# Nanobody mutations at the surface of a RimI-like acetylase

The starting design was a nanobody (VHH) modelled against the side of a ribosomal protein S18 acetylase RimI-like enzyme from Arthrobacter. All structures and binding outcomes here were computed, and none was measured.

Target sequence: MERALRLRTPEDRDSGFLLDLFTSAAPGREFLPTSLLEMQQRAQHQQWSELWGGSGNVIVEFDGVPAGRIWTAWGTRDIRLVDIALLPAFRGAGLGGRLLGSICEAADIAGLDVRLAVARDNTGALALYQRSGFVAEEAGAVFLSLRRWHESTSAQAHRTS

Starting nanobody: QVQLVETGGGLVQAGGSLRLSCAASGSTSSIYSMGWFRQAPGKEREFVATISRSGDLVYYADSVKGRFTISRDNGKNMVYLQMHSLKPEDTAIYYCAAGRRFFSRDEEDYDYWGQGTQVTVSS

Co-folded model of the target and the binder:
């Protein structure tokens, strides 16, 4: 039996973890000075909070250890997946797929589509999203906007995860 | 419609353990998450824990983390709250709740509620 992933609200003690998560989320960030990384992480957090609200921002723990973060915003017609990120040590073991699958299952039950943006060069995440039924809505130079359409009521009733 | 029925409440001494159960019946295919809220005398109802449909994701309030475990039976519509190291401040009516949302601490996001079961922790 796989161990359950534990979710919890971010706390002040998570600032170092969230900085590590931010730093590992894009290539090249590891070469920046710590003070610049802190400023950029704070700016991103503020921007996302203003755009999407903070209530859907949760820490993901695996086996008692902070492993990642999910940030969702629940609208009337769709869910915005603001962020889904894991520390490198927790990648490659299916955890991202488990988290995404749970979000998509909830979306289908609620009758909501899921939308997100992904960097064009993030081939691993793009492959994961494509396997989960996301398709491109709009292609920018750096980012793709993806949408997953919710499934019908009968398909929802028979869905297996 | 979904009906939720809690069992397992009672009186226990501080430091003791108790296991609550919640049985769901009806159109349960519309339920993604099930969980527990509690209301102490004179206080607002507060979030305790929630578990996803598959049991794959769990979420706990900070006040109960490490002491309470939420779980569910695969193939049954039963959710459990195992409580250990109980404190007098855990005294409350415990409500089972069910909803469609992936995760929420807000009671407004839960569509169905049980009648509640009393847990009393004596010092």
């Amino acid at each position: 039996m796989e161990r359950a992933l534990r979710l919890r609200t971010p706390e002040d003690r998570d600032s170092g973890f969230l900085l590590d998560l931010f730093t590992s989320a894009a290539p090249g960030r590891e070469f920046l000075p710590t003070s610049l990384l802190e400023m950029q992480q704070r700016a991103q957090h503020q921007q996302w909070s203003e755009l999407w609200g903070g209530s859907g921002n949760v820490i993901v723990e695996f086996d008692g250890v902070p492993a990642g973060r999910i940030w969702t915003a629940w609208g009337t017609r769709d869910i915005r997946l603001v962020d889904i990120a894991l520390l490198p040590a927790f990648r490659g073991a299916g955890l991202g797929g488990r988290l995404l699958g749970s979000i998509c299952e909830a979306a289908d039950i609620a009758g909501l589509d899921v939308r997100l943006a992904v960097a064009r060069d993030n081939t691993g995440a793009l492959a994961l999203y494509q396997r989960s039924g996301f398709v491109a809505e709009e292609a920018g130079a750096v980012f793709l906007s993806l949408r997953r359409w919710h499934e019908s009521t009968s398909a929802q009733a028979h869905r297996t995860s | 419609q979904v009906q939720l029925v809690e069992t397992g409440g009672g009186l226990v001494q501080a430091g003791g353990s108790l296991r609550l159960s919640c049985a769901a019946s009806g159109s349960t295919s519309s339920i993604y998450s099930m969980g527990w809220f509690r209301q102490a005398p004179g206080k607002e109802r507060e979030f305790v824990a929630t578990i996803s449909r598959s049991g794959d994701l769990v979420y706990y309030a900070d006040s109960v983390k490490g002491r309470f475990t939420i779980s569910r039976d695969n193939g049954k519509n039963m959710v459990y709250l195992q409580m250990h190291s109980l404190k007098p401040e855990d005294t409350a009516i415990y409500y089972c709740a069910a909803g469609r949302r992936f995760f929420s601490r807000d009671e407004e996001d839960y569509d169905y509620w049980g009648q509640g079961t009393q847990v009393t922790v004596s010092s």

Residues are numbered sequentially along each chain. The nanobody's CDR2 ran alongside a target strand, Asp56 and Val58 forming backbone hydrogen bonds with target Leu5 and Leu7. From CDR1, Tyr32 lay on the target helix spanning Ser102 to Ala110. From CDR3, Phe102 sat between that helix and target Leu7, Ile70 and Trp74. Each trial mutated the best design so far, called the parent.

## 1. Tyr59Trp

With Tyr59Trp in CDR2, the nanobody was predicted to bind far more tightly. The tyrosine had rested against target Leu7 and Arg8 and hydrogen-bonded to Thr9. Tryptophan gave up that bond, kept the packing and also reached target Val58, so its broader ring probably covered this largely nonpolar patch better. This variant became the parent.

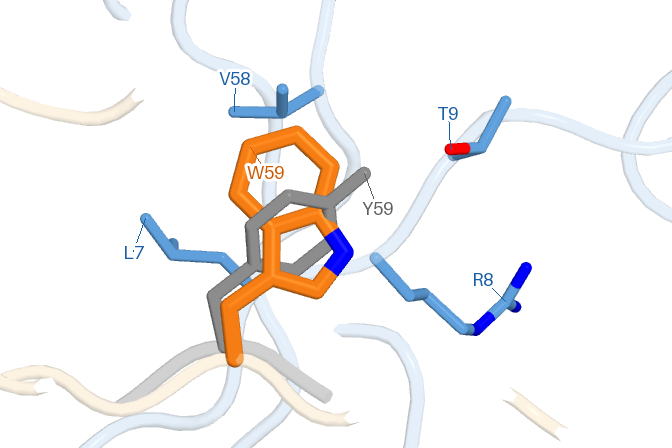
Tyr59Trp beside target Leu7, Arg8, Thr9 and Val58, with the old side chain in gray, the new one in orange and target residues in blue. Here and below, any dashes link polar atoms that lie close in one sampled model; the text follows the consensus of the predictions, so the two can differ.

## 2. Ser30Arg, Val58Thr and Phe102Tyr

Together, Ser30Arg, Val58Thr and Phe102Tyr gave much weaker predicted binding. No reliable complex emerged. Ser30 had only grazed the target, whereas the nanobody's Val58 had lain against target Ala4 and Arg6, and Phe102 had filled a hydrophobic pocket. Hydroxyls at these packed positions may have been costly, but the effects could not be separated.

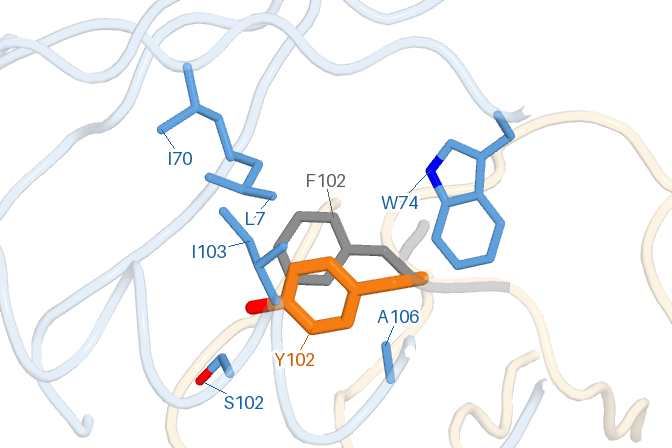
Phe102Tyr among target Leu7, Ile70, Trp74, Ser102, Ile103 and Ala106.

## 3. Leu57Met

The CDR2 mutation Leu57Met was predicted to bind more weakly. Leucine had touched target Leu5 and Ser102, while methionine touched Leu5 and Leu7. The nanobody's Tyr32 also lost its hydrogen bond to the target helix, and its Val58 lost target Ala4. The flexible, unbranched chain may have seated the loops less well.

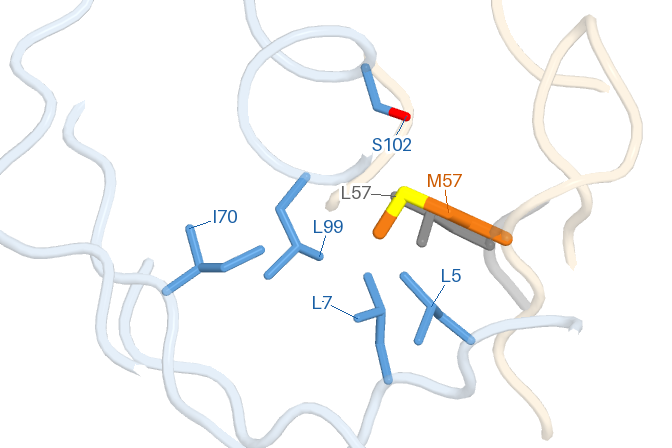
Leu57Met near target Leu5, Leu7 and Ser102.

## 4. Asp56Leu, Leu57Val and Phe102Val

Predicted binding fell sharply with Asp56Leu, Leu57Val and Phe102Val. The model could not place this variant with confidence. It lacked the charge that had paired with target Arg98 and had smaller side chains at two hydrophobic contacts, any of which might have mattered.

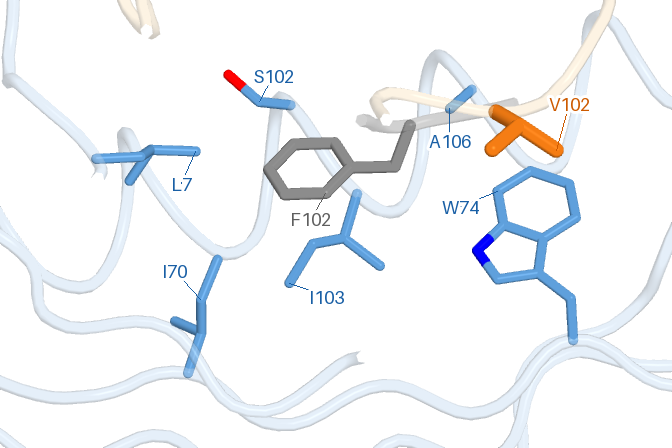
Phe102Val, overlaid on the parent's pose, near target Leu7, Ile70, Trp74 and Ile103.

## 5. Asp56Gly

Asp56Gly alone was predicted to bind far more weakly. Again there was no dependable pose. Aspartate had formed a salt bridge with target Arg98 while its backbone bonded to target Leu5. Glycine cannot make the bridge, and its flexibility may also have loosened the strand pairing.

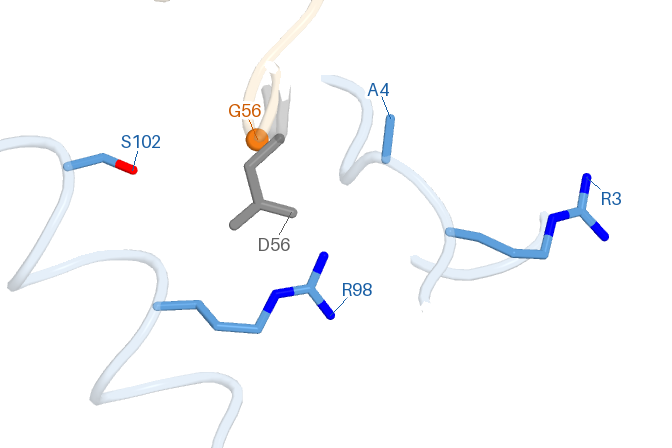
Asp56Gly, overlaid on the parent's pose, near target Arg3, Ala4, Arg98 and Ser102.

## 6. Trp59Tyr, Phe102Ile and Phe103Ile

The combination of Trp59Tyr, Phe102Ile and Phe103Ile weakened predicted binding. The nanobody moved to another site, where its Ile102 met target Leu19, Thr23, Thr34 and Leu37. Its Tyr59 hydrogen-bonded to target Glu30, which the new isoleucine at 103 merely brushed. The three replaced rings had all contacted target Leu7, and their joint loss may have released the original pose.

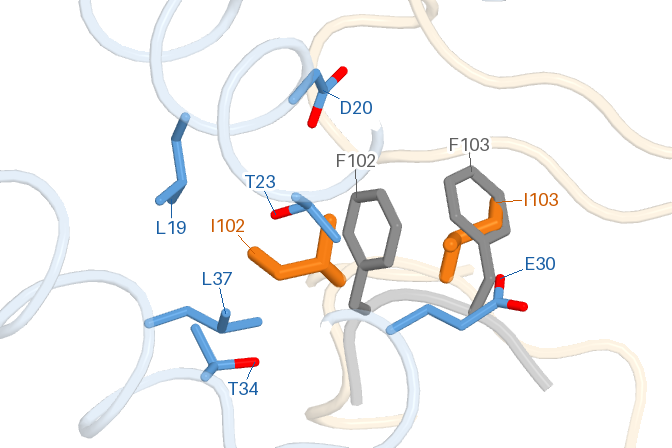
Phe102Ile and Phe103Ile near target Leu19, Thr23, Glu30, Thr34 and Leu37, with the parent overlaid on the new pose.

## 7. Ser33Thr, Arg100Gln and Phe103Leu

A variant carrying Ser33Thr, Arg100Gln and Phe103Leu was predicted to bind more tightly. In CDR3, Gln100 settled against target Ile109 and Ala110, which arginine had only skimmed, and Leu103 preserved the contact with target Leu7. Position 33 made no lasting contact either way. Elsewhere, the nanobody's Asp56 no longer lay near the similarly charged target Glu2, and its Arg105 lost a hydrogen bond to target Thr9. No single mutation could be credited, and all three entered the new parent.

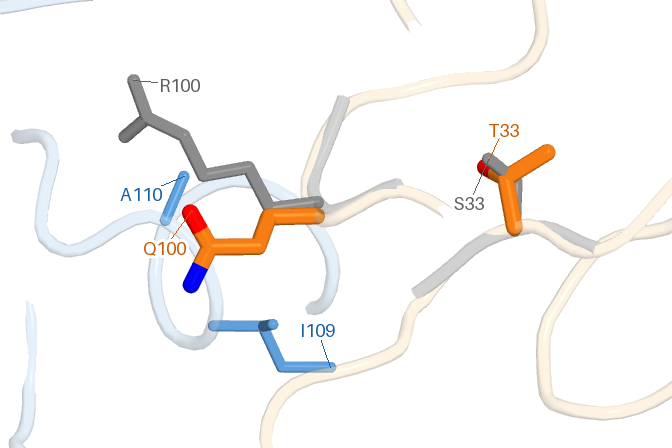
Arg100Gln and Ser33Thr, shown with target Ile109 and Ala110.

## 8. Ile31Trp and Trp59Phe

Pairing Ile31Trp with Trp59Phe led to far weaker predicted binding. Phe59 retained the tryptophan's partners, target Leu7, Arg8 and Val58. In CDR1, Trp31 reached Thr153 and Ala157 near the target's C-terminus, whereas isoleucine had lightly touched target Ile109. Further contacts appeared elsewhere, so the contacts did not explain the decline.

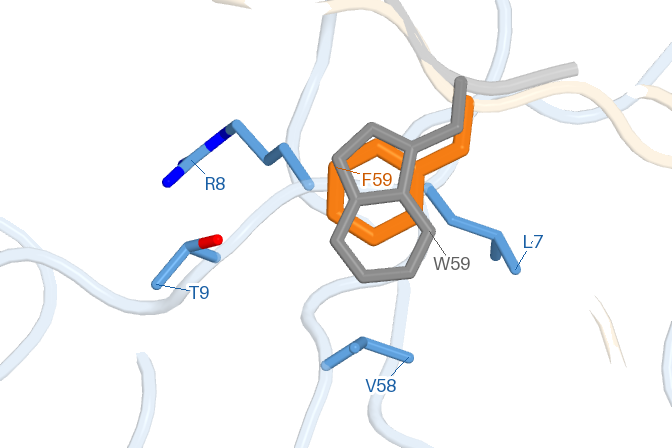
Trp59Phe beside target Leu7, Arg8, Thr9 and Val58.

## 9. Tyr32Leu

Tyr32Leu greatly weakened predicted binding. Leucine kept target Ala106 and Ile109 and gained Trp74, but lost Glu105 and the hydrogen bond to the backbone of Ser102. The nanobody's Arg53 also lost its salt bridge to target Glu105, and both Arg101 and Phe102 in CDR3 lost packing. A flat ring on the helix probably helped position these neighbors.

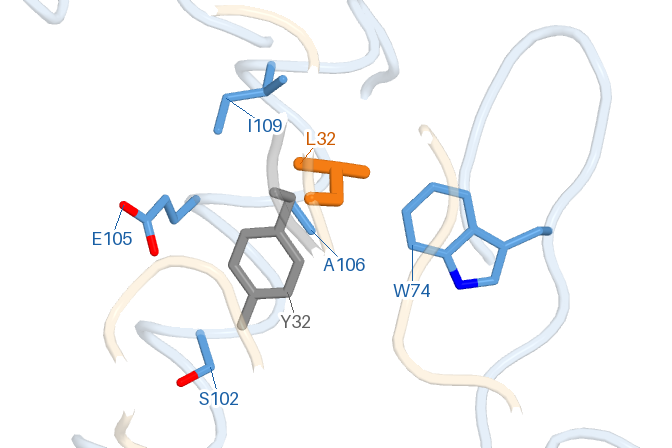
Tyr32Leu near target Trp74, Ser102, Glu105, Ala106 and Ile109.

## 10. Phe102Leu

With Phe102Leu, the nanobody was expected to bind more weakly. Leucine still met target Trp74, Ser102 and Ile103, but no longer reached Leu7, Ile70 or Ala106. Although suitably hydrophobic, it seemed too small to span the pocket.

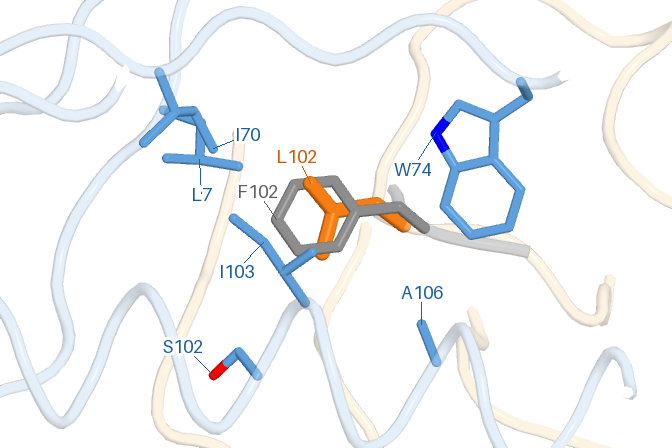
Phe102Leu among target Leu7, Ile70, Trp74, Ser102, Ile103 and Ala106.

## 11. Leu57Asp and Phe102Ala

Leu57Asp with Phe102Ala was predicted to bind much more weakly. No trustworthy arrangement was found. Aspartate put a charge where leucine had met target Leu5, and alanine would have left the pocket largely empty. Either could have been responsible.

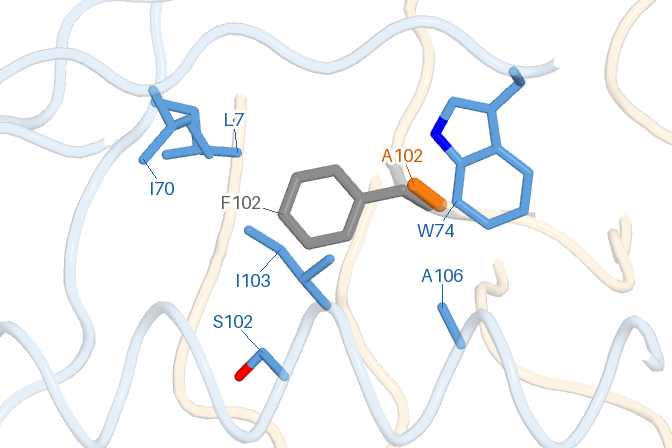
Phe102Ala, overlaid on the parent's pose, near target Leu7, Ile70, Trp74 and Ile103.

## 12. Ile31Arg

A large loss of predicted affinity followed Ile31Arg. Isoleucine had only grazed target Ile109, and arginine found no consistent partner. However, the adjacent Tyr32 lost its hydrogen bond and its packing against target Glu105 and Ala106. This suggested that Ile31 mattered indirectly, by supporting the shape of CDR1.

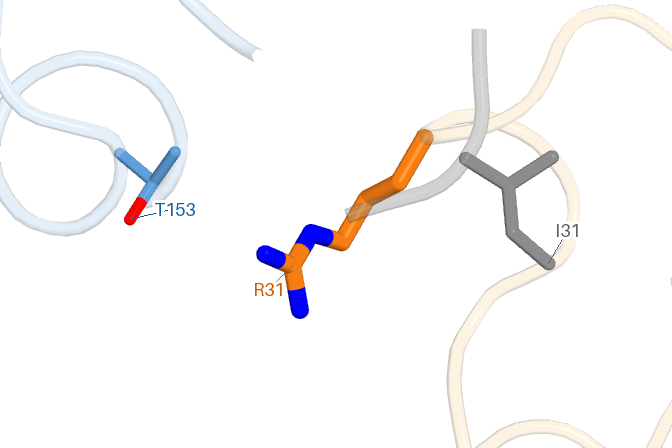
Ile31Arg, shown with target Thr153.

## 13. Phe102Tyr

On its own, Phe102Tyr was predicted to bind far more weakly. Tyrosine gained a hydrogen bond to target Ser102 and kept Ile70, Trp74 and Ile103, but lost Leu7 and Ala106. The bond apparently did not repay the cost of fitting a hydroxyl into a mostly nonpolar pocket. This mutation may also have contributed to the result of trial 2.

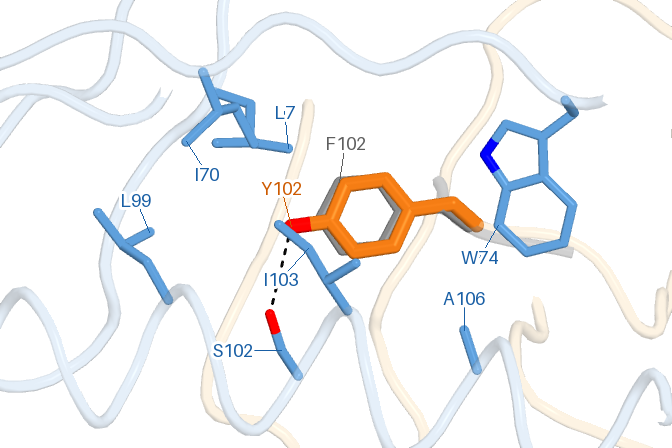
Phe102Tyr among target Leu7, Ile70, Trp74, Ser102, Ile103 and Ala106.

## 14. Gln100Trp and Arg101Val

Predicted binding was weaker with Gln100Trp and Arg101Val. Trp100 kept target Ala110 but exchanged Ile109 for Trp74, which Val101 touched just as arginine had. Making this part of CDR3 more hydrophobic did not help, though neither mutation could be singled out.

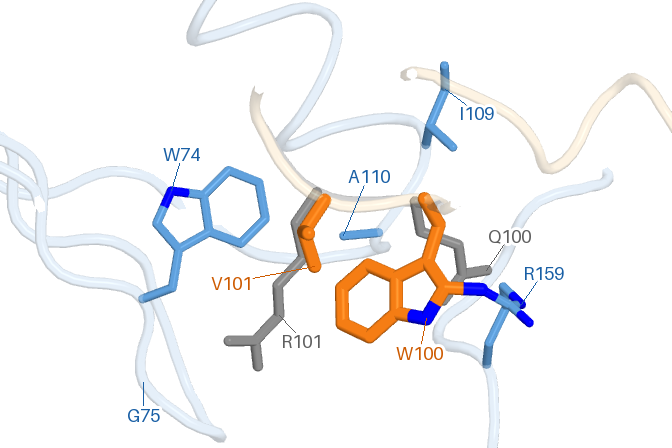
Gln100Trp and Arg101Val near target Trp74, Gly75, Ile109 and Ala110.

## 15. Arg101Tyr

Arg101Tyr was predicted to bind much more weakly. Both side chains lay against target Trp74, so the contacts offered no explanation. Arginine may interact favorably with the indole ring through its positive charge, which both tyrosine and the earlier valine lacked.

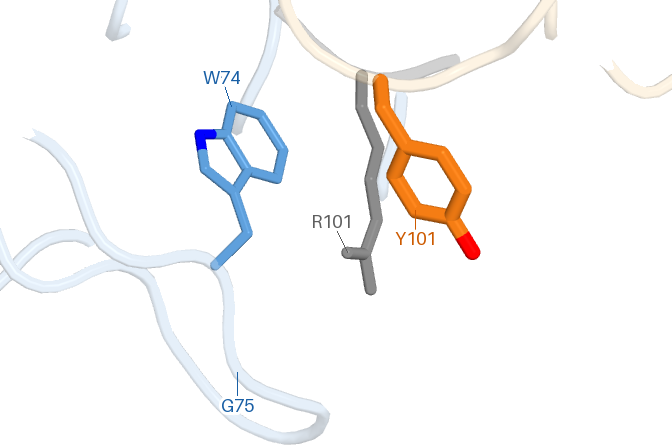
Arg101Tyr beside target Trp74 and Gly75.

## 16. Arg53Lys and Leu57Ile

Arg53Lys and Leu57Ile left predicted binding about the same. Lysine gave up the salt bridge to target Glu105, and isoleucine kept target Leu5 while trading Ser102 for Leu7. Unless the effects cancelled, the bridge was dispensable. Methionine had made the same trade, so that alone probably did not explain trial 3. The parent was retained.

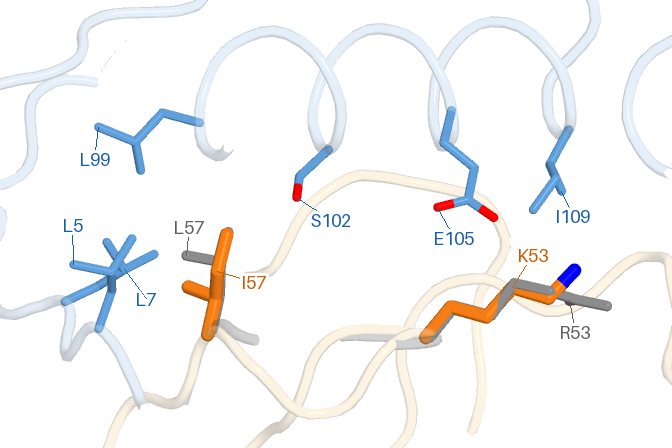
Leu57Ile and Arg53Lys near target Leu5, Leu7, Ser102, Glu105 and Ile109.

## 17. Gln100Arg

The reversion Gln100Arg made little difference to predicted affinity. Arginine touched target Ala110 but not Ile109, and framework Lys65 lost its salt bridge to target Glu61. The gain in trial 7 therefore probably owed more to Ser33Thr, Phe103Leu or both. Gln100 stayed in the parent.

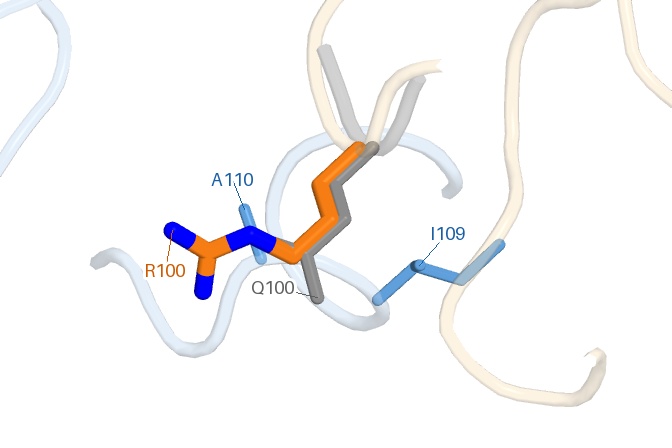
Gln100Arg beside target Ile109 and Ala110.

## 18. Tyr32Phe and Arg105Pro

With Tyr32Phe and Arg105Pro, the nanobody was predicted to bind more tightly. Phenylalanine lay against target Ser102, Glu105, Ala106 and Ile109 without tyrosine's hydrogen bond, suggesting that the ring mattered more than the hydroxyl. Proline, like arginine, only brushed target Thr9, but may have stiffened CDR3. The nanobody's Leu57 also gained target Leu7. Both mutations were kept, their separate contributions unknown.

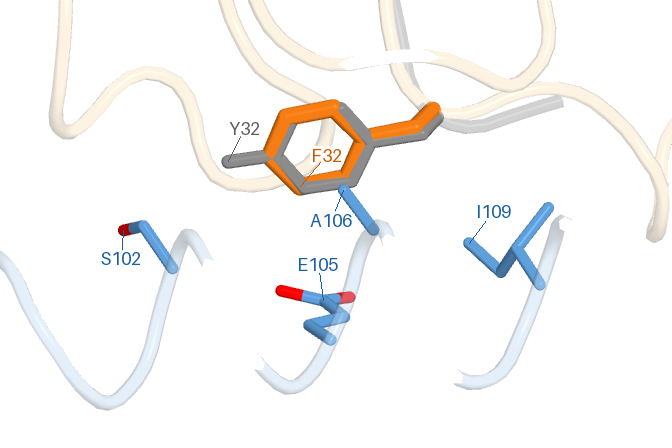
Tyr32Phe against target Ser102, Glu105, Ala106 and Ile109.

## The final design and what the target favors

The best design came from trial 18 and carried Tyr32Phe, Ser33Thr, Tyr59Trp, Arg100Gln, Phe103Leu and Arg105Pro. It was predicted to bind far more tightly than the starting nanobody, through a confidently modelled interface.

Final nanobody: QVQLVETGGGLVQAGGSLRLSCAASGSTSSIFTMGWFRQAPGKEREFVATISRSGDLVWYADSVKGRFTISRDNGKNMVYLQMHSLKPEDTAIYYCAAGQRFLSPDEEDYDYWGQGTQVTVSS

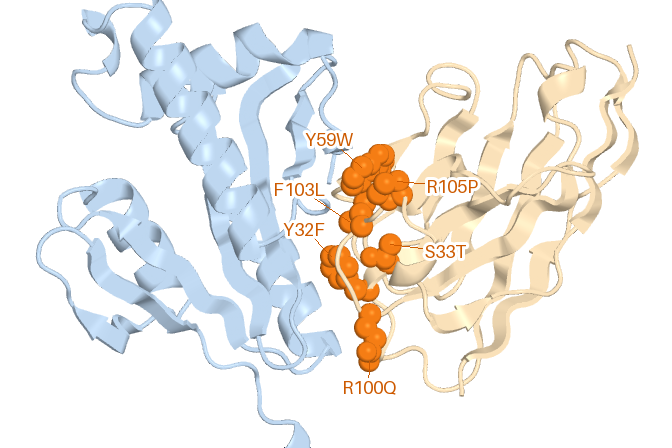
The whole final complex, with the target in pale blue, the nanobody in pale orange and the side chains that differ from the start as orange spheres.

The predictions favored a binder that paired its CDR2 backbone with target Leu5 and Leu7 and carried three well-fitted aromatic rings. These were Phe102 in the pocket lined by target Leu7, Ile70, Trp74 and Ile103, Trp59 over target Leu7, Arg8 and Val58, and a ring at position 32 on the target helix. They also favored Asp56 opposite target Arg98, Arg101 against target Trp74, a branched hydrophobic residue such as leucine or isoleucine at 57, and isoleucine at 31. Position 100 accepted glutamine or arginine, and leucine served at 103.

The predictions argued against shrinking the nanobody's Phe102 or giving it a hydroxyl, replacing the ring at 32 with leucine, removing the side chain at 56, and placing arginine at 31, methionine at 57 or tyrosine at 101.